The target was the calponin-homology domain of zebrafish [F-actin]-monooxygenase mical2b: EVRPGRLLLWCQNQTQDYRGVNVTDLNTSWRSGLALCALIHRQRPELIDFDSLNEADCAKNNQLAFDVAEREFGIQPVTTGKEMDAERGPDKLIMVLYLSKFYE

The starting binder was a nanobody, numbered sequentially along its chain: EVQLVESGGGLVQPGGSLRLSCAASGFTFRKDDIIGWVRRAPGKGEELVARILLLFGYTYYADSVKGRFTISADISKNTAYLQMNSLRVEDTAVYYCAREDLSGRGRGAFDIWGQGTLVTVSS

All structures and effects described here came from computation, and none from experiment.

In round 1, with Tyr58→Phe, Leu102→Tyr and Arg107→Gly in place in the binder, predicted binding fell. In the parent sequence, the best design so far, Tyr58 of CDR2 lay against target Pro4, Lys92, Leu93 and Val96. In CDR3, Leu102 only grazed the surface, while Arg107 met target Arg88 and Asp91 and hydrogen-bonded to the backbone of Gly89. The variant could not be placed reliably on the target, so the responsible mutation remained unknown.

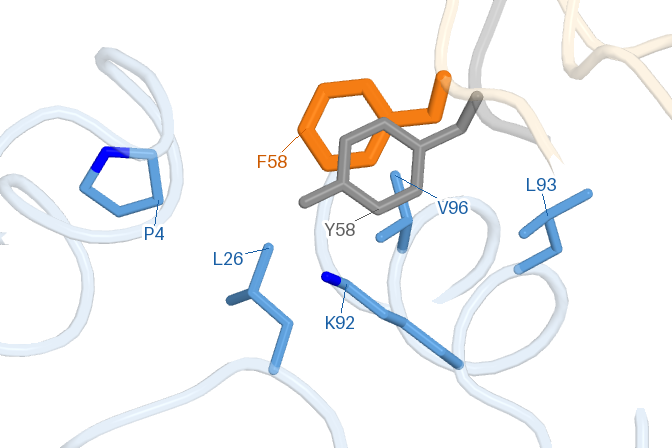
Tyr58→Phe beside target Pro4, Lys92, Leu93 and Val96, with the old side chain gray, the new one orange and target residues blue. Here and below, any dashes link polar atoms that lie close in one sampled model; the discussion ignores those that don't recur across predictions.

Round 2 assessed Ile52→Val, Leu53→Tyr and Tyr58→Phe, all in CDR2; the binder was predicted to underperform the parent sequence by a wide margin. Ile52 had scarcely reached the target, but Leu53 had nestled against its helical residues Leu93, Val96 and Leu97. A bulkier tyrosine may have fitted that nonpolar patch poorly, although no dependable pose emerged to separate this from the loss of the Tyr58 hydroxyl.

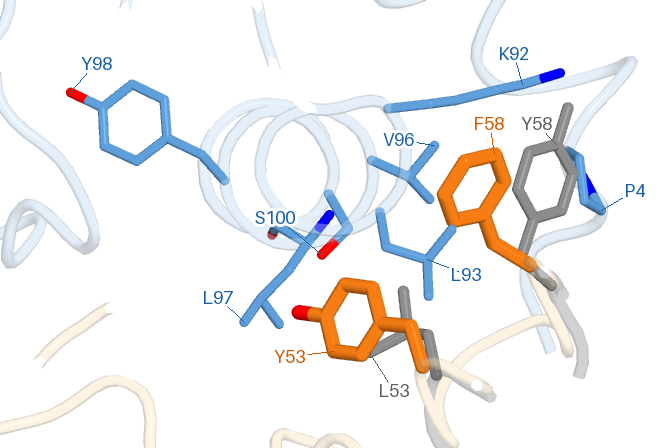
Tyr58→Phe and Leu53→Tyr, laid onto the parent's pose near target Pro4, Leu93, Val96 and Leu97.

With Gly57→Asp, Arg105→Leu, Gly106→Lys and Arg107→Pro in place in round 3, the target was predicted to be engaged better than by the parent sequence. In CDR3, Arg105 had lacked a stable partner, whereas leucine settled onto the target loop of Pro77, Val78, Thr79 and Thr80. Lys106 leaned on target Glu83, and Pro107 covered Glu83, Asp91 and Ile94, replacing an arginine that had stood near the like charge of target Arg88. Added nonpolar packing and reduced repulsion plausibly both helped. In CDR2, position 57 stayed out of contact and Phe56 slipped off target Ser100. All four mutations were carried forward.

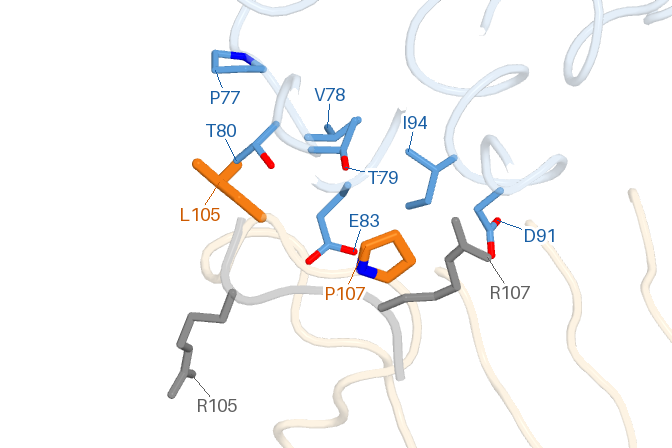
Arg107→Pro and Arg105→Leu with target Pro77 to Thr80, Glu83, Asp91 and Ile94.

The predicted outcome for Phe56→Tyr, Gly108→Leu and Ala109→Ser in round 4, compared with the new parent sequence, was a gain. Tyr56 kept the ring's contacts with target Val2, Arg3, Pro4 and Val96, reached Ser100, and added a hydrogen bond to the Val2 backbone. In CDR3, Leu108 merely brushed target Arg88, and Ser109 found no partner. The hydroxyl offered the most visible explanation, but an effect of the other mutations on loop shape was also possible. All three were kept.

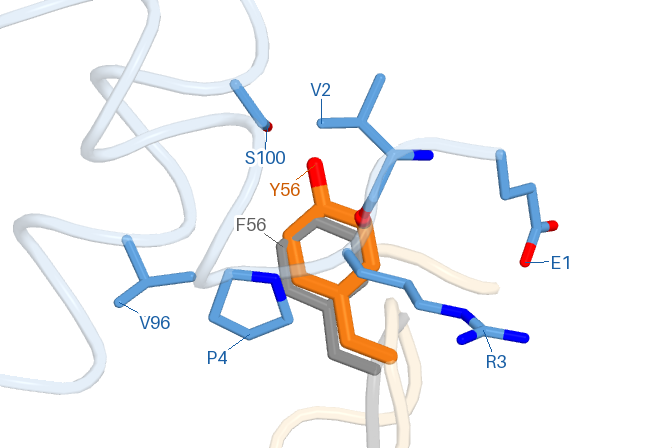
Phe56→Tyr with target Glu1 to Pro4, Val96 and Ser100.

In round 5, with Ile52→Gln, Leu55→Ile, Leu102→Ile and Leu108→Ile in place, predicted binding fell sharply. All four binder positions had touched the target only lightly. Ile102 gained packing against target Leu97, while Ile108 lost touch with Arg88 and the binder's Pro107 came away from target Asp91. These small shifts hardly explained so large a loss.

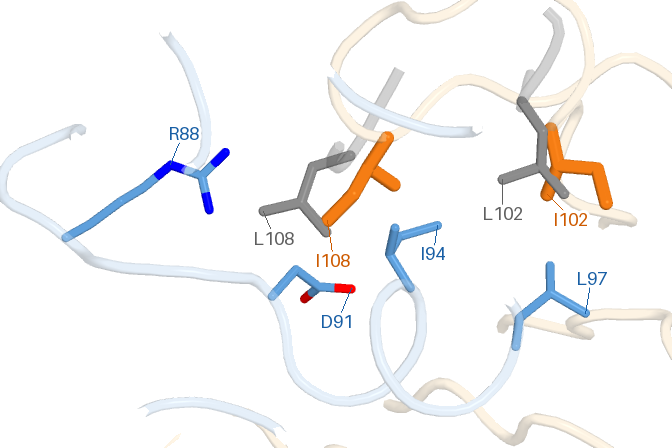
Leu102→Ile and Leu108→Ile with target Arg88, Asp91, Ile94 and Leu97.

Round 6 assessed Lys31→Leu, Asp32→Gly and Leu55→Arg; the binder was predicted to fall far short of the parent sequence. In CDR1, position 31 lost a faint contact with target Glu1, and glycine kept little of Asp32's packing against target Leu97. Arg55 in CDR2 skimmed target Glu104 without forming a salt bridge. Removing the side chain at 32 may have both cost contact and loosened CDR1.

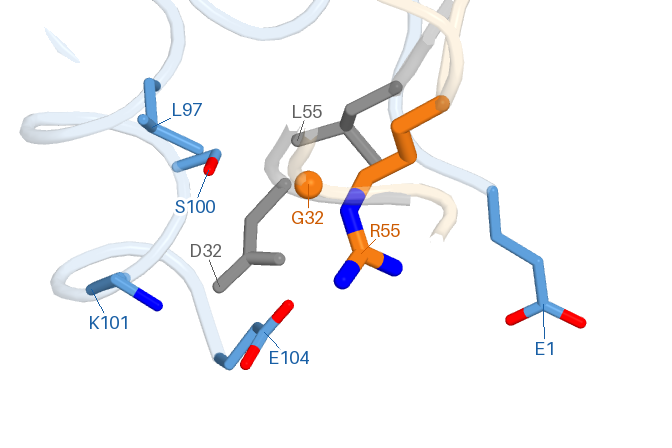
Leu55→Arg and Asp32→Gly with target Leu97, Ser100, Lys101 and Glu104.

With Ile52→Met, Tyr56→Leu, Tyr58→Leu and Pro107→Lys in place in round 7, modelled engagement of the target was much worse than with the parent sequence. The leucines could not reproduce the tyrosines' hydrogen bonds, and position 56 lost target Ser100 while position 58 lost Pro4. Lys107 gave up proline's packing and returned a positive charge to the vicinity of target Arg88. The binder's Asp32 and Leu105 also lost target Leu97 and Pro77, respectively, suggesting damage across all three CDRs.

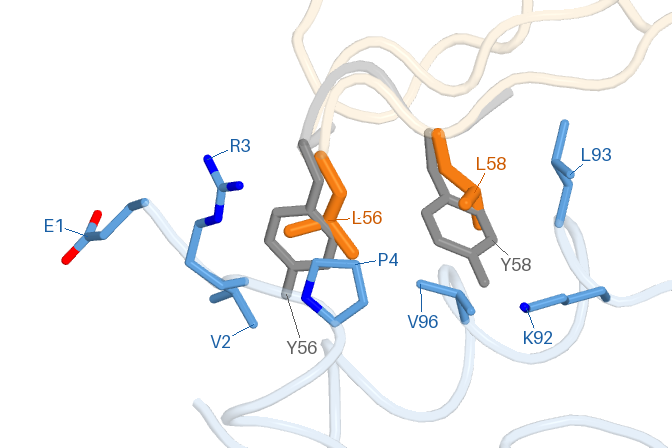
Tyr56→Leu and Tyr58→Leu with target Val2, Pro4, Lys92, Leu93 and Val96.

The computed outcome for Lys31→Arg, Tyr56→Phe and Leu105→Arg in round 8, relative to the parent sequence, was a loss. Arg105 only grazed target Thr80 and Glu83, where leucine had covered Pro77 through Thr80, so a long charged side chain seemed less suited to this loop. Arg31 made no lasting contact, and Phe56 lacked the hydrogen bond to target Val2. Elsewhere, the binder's Tyr58 lost its bond to target Lys92 and its packing on Leu93, and binder Asp32 left target Leu97.

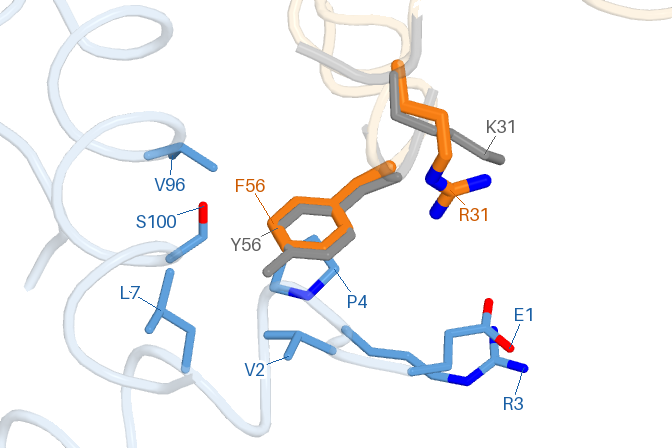
Tyr56→Phe and Lys31→Arg with target Glu1 to Pro4, Val96 and Ser100.

In round 9, with Arg51→Lys, Ile52→Val, Tyr56→Arg and Leu102→Val in place, predicted binding dropped steeply. Arg51 of CDR2 had formed a salt bridge with target Asp91 while resting on Leu93. Lysine retained the charge but not the broad, flat guanidinium group, and Arg56 replaced a ring that had faced target Val2, Pro4 and Val96. Either could have been costly, but the modelled complex was too uncertain to tell.

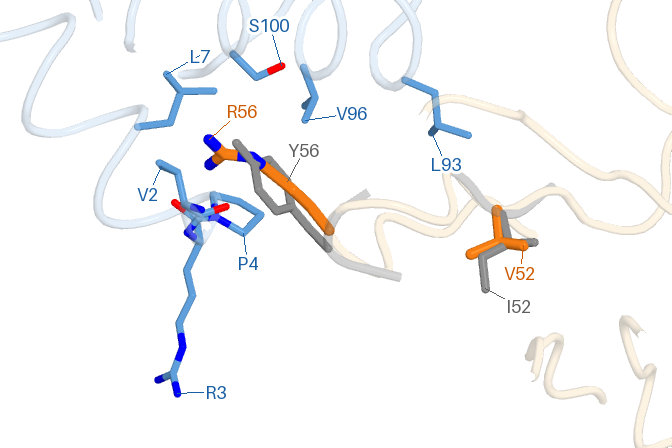
Tyr56→Arg and Ile52→Val, laid onto the parent's pose near target Val2, Pro4, Leu93 and Val96.

Round 10 assessed Ile34→Met, Arg51→Tyr and Lys106→Phe; the binder was predicted to perform far below the parent sequence. Ile34 of CDR1 and Arg51 had both rested on target Leu93, and Lys106 had lain lightly against target Val78 and Glu83. No trustworthy pose was obtained. Tyrosine could not supply the charge that paired with target Asp91, a likely though unisolated cause.

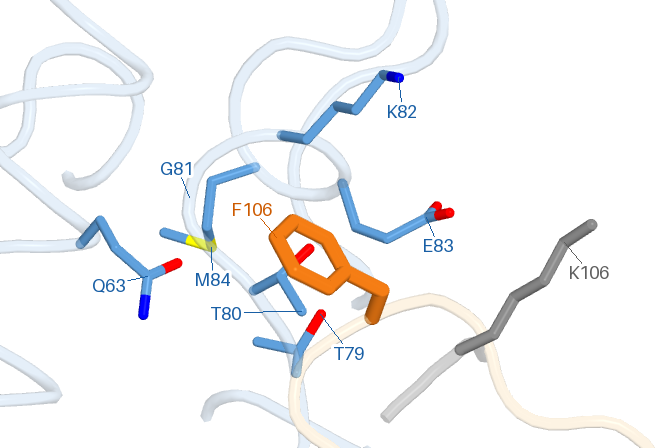
Lys106→Phe, laid onto the parent's pose near target Gln63 and Thr79 to Met84.

With Asp32→Asn, Ile34→Leu, Tyr56→Phe and Lys106→Arg in place in round 11, the target was predicted to be engaged less well than by the parent sequence. Asn32 and Leu34 preserved the contacts with target Leu97 and Leu93, while Phe56 lost both packing and hydrogen bonding with target Val2. Arg106 gained a salt bridge to target Glu83, which evidently did not compensate. Surface ion pairs often yield little, because both charges must shed water to meet.

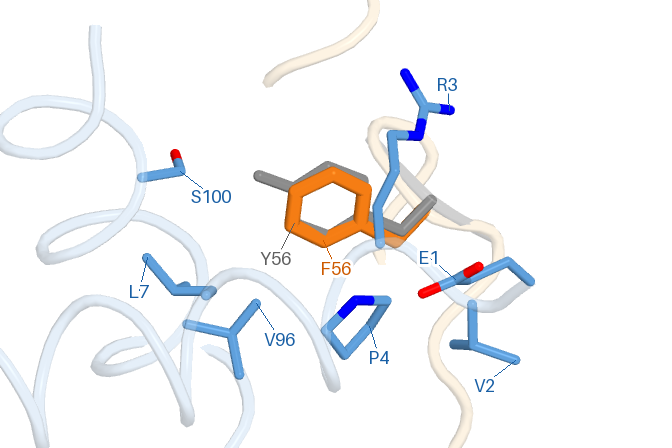
Tyr56→Phe with target Val2, Pro4, Leu7, Val96 and Ser100.

The predicted outcome for Asp32→Glu and Tyr56→Phe in round 12 was essentially a tie with the parent sequence, which was retained. Glu32 still lay against target Leu97, and Phe56 kept all the tyrosine's packing partners without its hydrogen bond. Unless glutamate masked a loss, the hydroxyl at 56 contributed little as long as the ring stayed well seated.

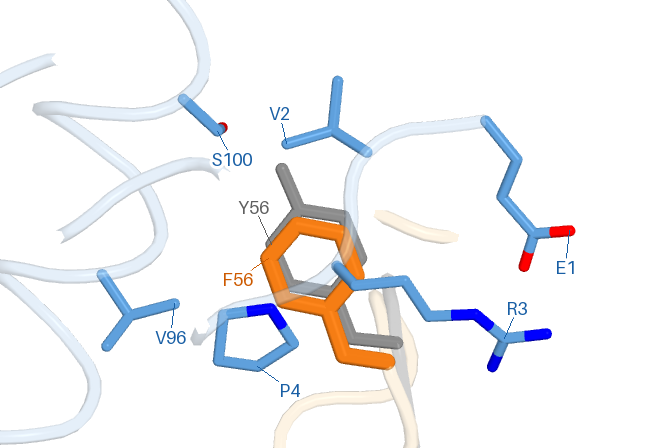
Tyr56→Phe beside target Glu1 to Pro4, Val96 and Ser100.

In round 13, with Asp32→Leu, Tyr58→Glu and Leu108→Ile in place, computed binding fell heavily. Asp32 had touched target Leu97 and Leu108 had brushed Arg88, but Tyr58 had spanned target Pro4, Leu93 and Val96 and hydrogen-bonded to Lys92. Glutamate might in principle have paired with that lysine, yet it would have traded a broad ring for a charge among nonpolar groups. Without a reliable pose, this remained an inference.

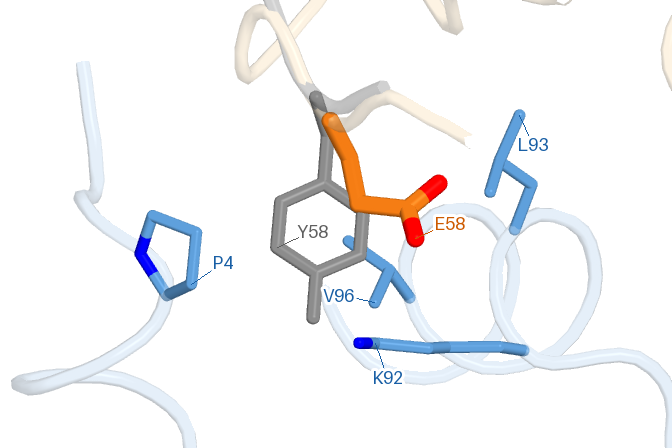
Tyr58→Glu, laid onto the parent's pose near target Pro4, Lys92, Leu93 and Val96.

Round 14 assessed Asp33→Asn in CDR1 and Gly104→Ala in CDR3; the binder was predicted to outperform the parent sequence. Neither position held a steady contact before or after, but the binder's Leu102 now packed against target Leu97. The benefit was presumably indirect: alanine may have restrained CDR3, or removing a charge may have let the loops settle differently. Both mutations were carried forward.

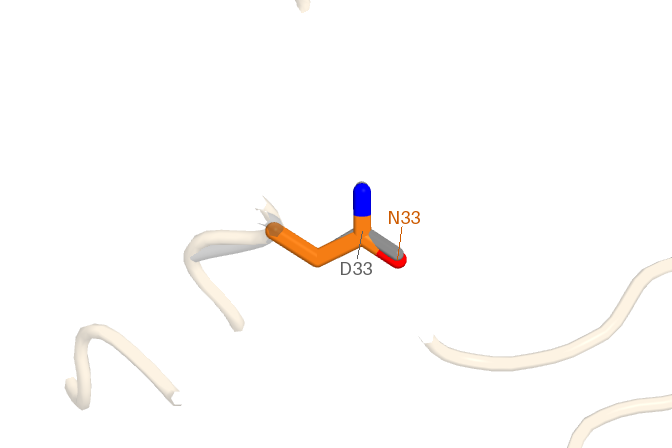
Asp33→Asn, with no target residue near enough to be drawn.

With Ile52→Tyr and Tyr58→Trp in place in round 15, predicted engagement of the target was far poorer than with the updated parent sequence. Position 52 remained at the fringe of target Leu93. Trp58 reached target Leu26 and kept Pro4, Lys92 and Val96, but surrendered Leu93 and the hydrogen bond to Lys92. The site appeared to favor tyrosine's particular shape and hydroxyl, although added bulk at 52 might also have distorted CDR2.

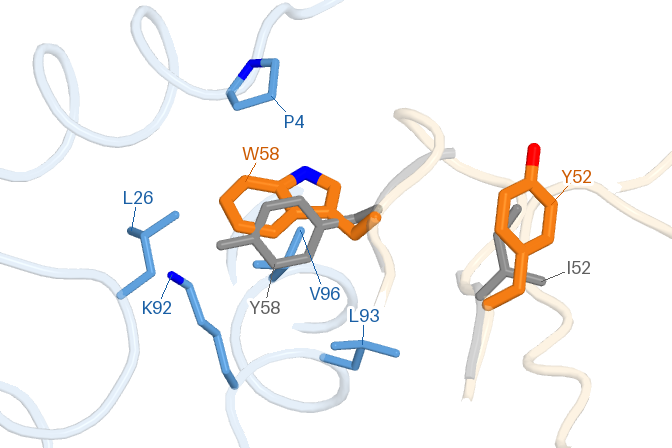
Tyr58→Trp and Ile52→Tyr with target Pro4, Leu26, Lys92, Leu93 and Val96.

The modelled outcome for Asp32→Ile, Arg51→Leu and Leu105→His in round 16, set against the parent sequence, was a large loss. By then Asp32 only skimmed target Leu97. The other mutations removed the charge that paired with target Asp91 and offered a polar ring to the target's Pro77 to Thr80 loop. Two anchoring points may thus have weakened together, though the variant had no well-defined placement.

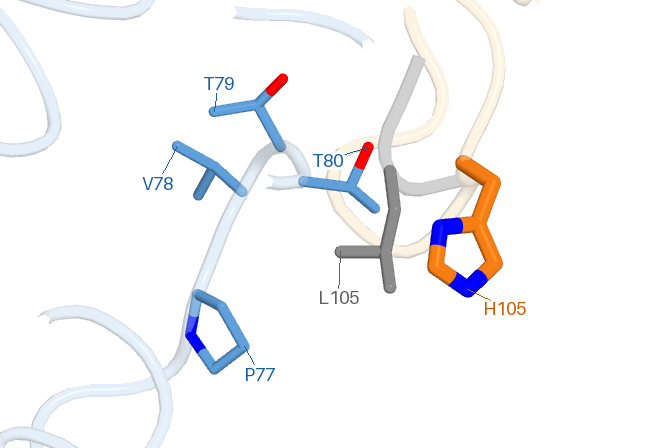
Leu105→His, laid onto the parent's pose near target Pro77, Val78, Thr79 and Thr80.

In round 17, with Asp32→Glu, Tyr56→Val, Lys106→Gly and Pro107→Arg in place, predicted binding fell a long way. No convincing pose was found. Valine was probably too short to span target Val2, Pro4, Val96 and Ser100 as tyrosine had, and glycine had no side chain to lay on Glu83. Arg107 risked losing proline's fit against target Asp91 and Ile94 and reviving the repulsion with Arg88.

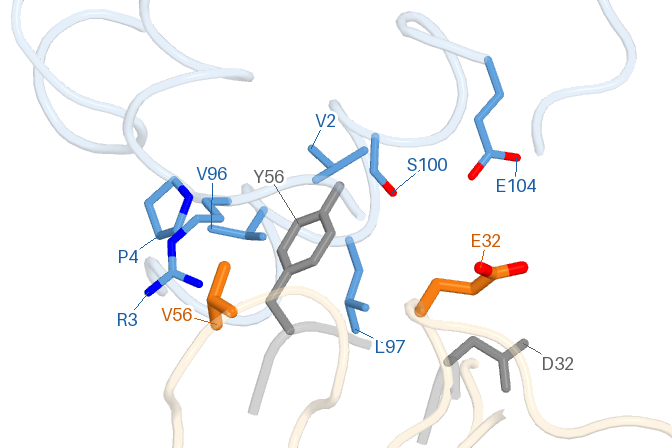
Tyr56→Val and Asp32→Glu with target Val2, Pro4, Val96, Leu97 and Ser100.

Round 18 assessed Asp32→Pro, Asn33→Asp, Tyr56→Phe and Leu105→Gly; the binder was predicted to trail the parent sequence badly. The CDR1 contacts hardly changed, and Phe56 remained well packed. Gly105, however, made only glancing contact with the target loop that leucine had covered, and the binder's Pro107 lost target Ile94. A weakened CDR3 grip was the clearest candidate, though proline at 32 and the reversion at 33 could have acted through loop shape.

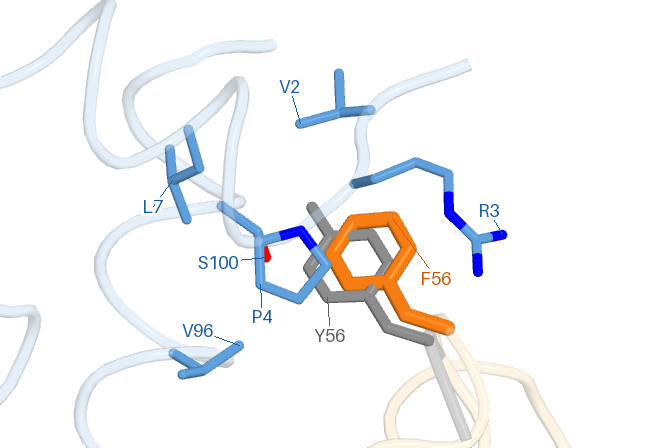
Tyr56→Phe with target Val2 to Pro4, Leu7, Val96 and Ser100.

With Tyr56→Phe and Leu105→Arg in place in round 19, the target was predicted to be engaged worse than by the parent sequence. Phe56 exchanged target Ser100 for Arg3. Arg105 this time lay along target Pro77, Val78 and Thr79 but missed Thr80. Since phenylalanine had been tolerated in round 12, replacing leucine with a charged residue was the likelier cause.

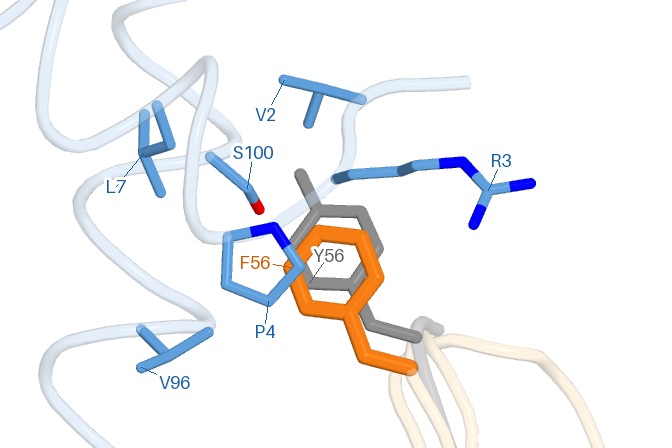
Tyr56→Phe beside target Val2, Arg3, Pro4, Val96 and Ser100.

The best design overall came from round 14 and also carried the mutations of rounds 3 and 4. It was predicted to bind far better than the starting nanobody, with moderate confidence in its modelled interface.

Its sequence was: EVQLVESGGGLVQPGGSLRLSCAASGFTFRKDNIIGWVRRAPGKGEELVARILLLYDYTYYADSVKGRFTISADISKNTAYLQMNSLRVEDTAVYYCAREDLSALKPLSFDIWGQGTLVTVSS

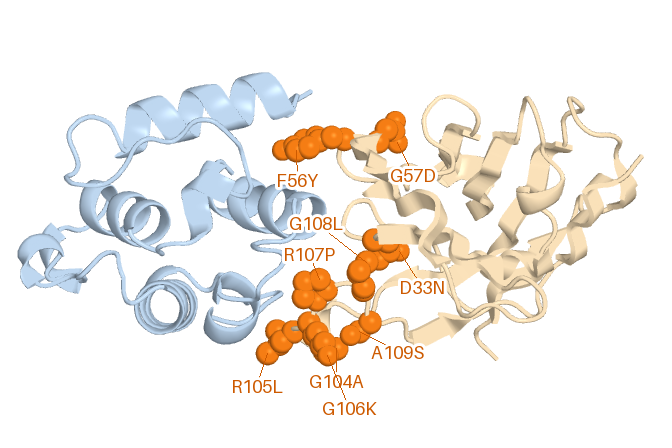
The whole final complex, with the target pale blue, the binder pale orange and side chains that differ from the start as orange spheres.

The predictions favored a binder that covered the target's nonpolar helical patch of Leu93, Val96 and Leu97 with aliphatic side chains, here Ile34, Leu53 and Leu102. Around these, they favored Arg51 for its salt bridge to target Asp91, an aromatic ring at 56 against target Val2 and Pro4, and Tyr58 for both packing and a hydrogen bond to target Lys92. Every variant that replaced Arg51 or Tyr58 fared worse, although each also carried other mutations.

In CDR3, the preferred arrangement placed Leu105 on the target's Pro77 to Thr80 loop, Lys106 beside target Glu83, and compact, uncharged Pro107 against target Asp91 and Ile94, with the binder's Asn33 and Ala104 together seeming to help indirectly. The predictions weighed against designs with a positive charge at 107 near target Arg88, a charged, polar or absent side chain at 105, or no ring at 56, and against giving up established packing for a new surface salt bridge.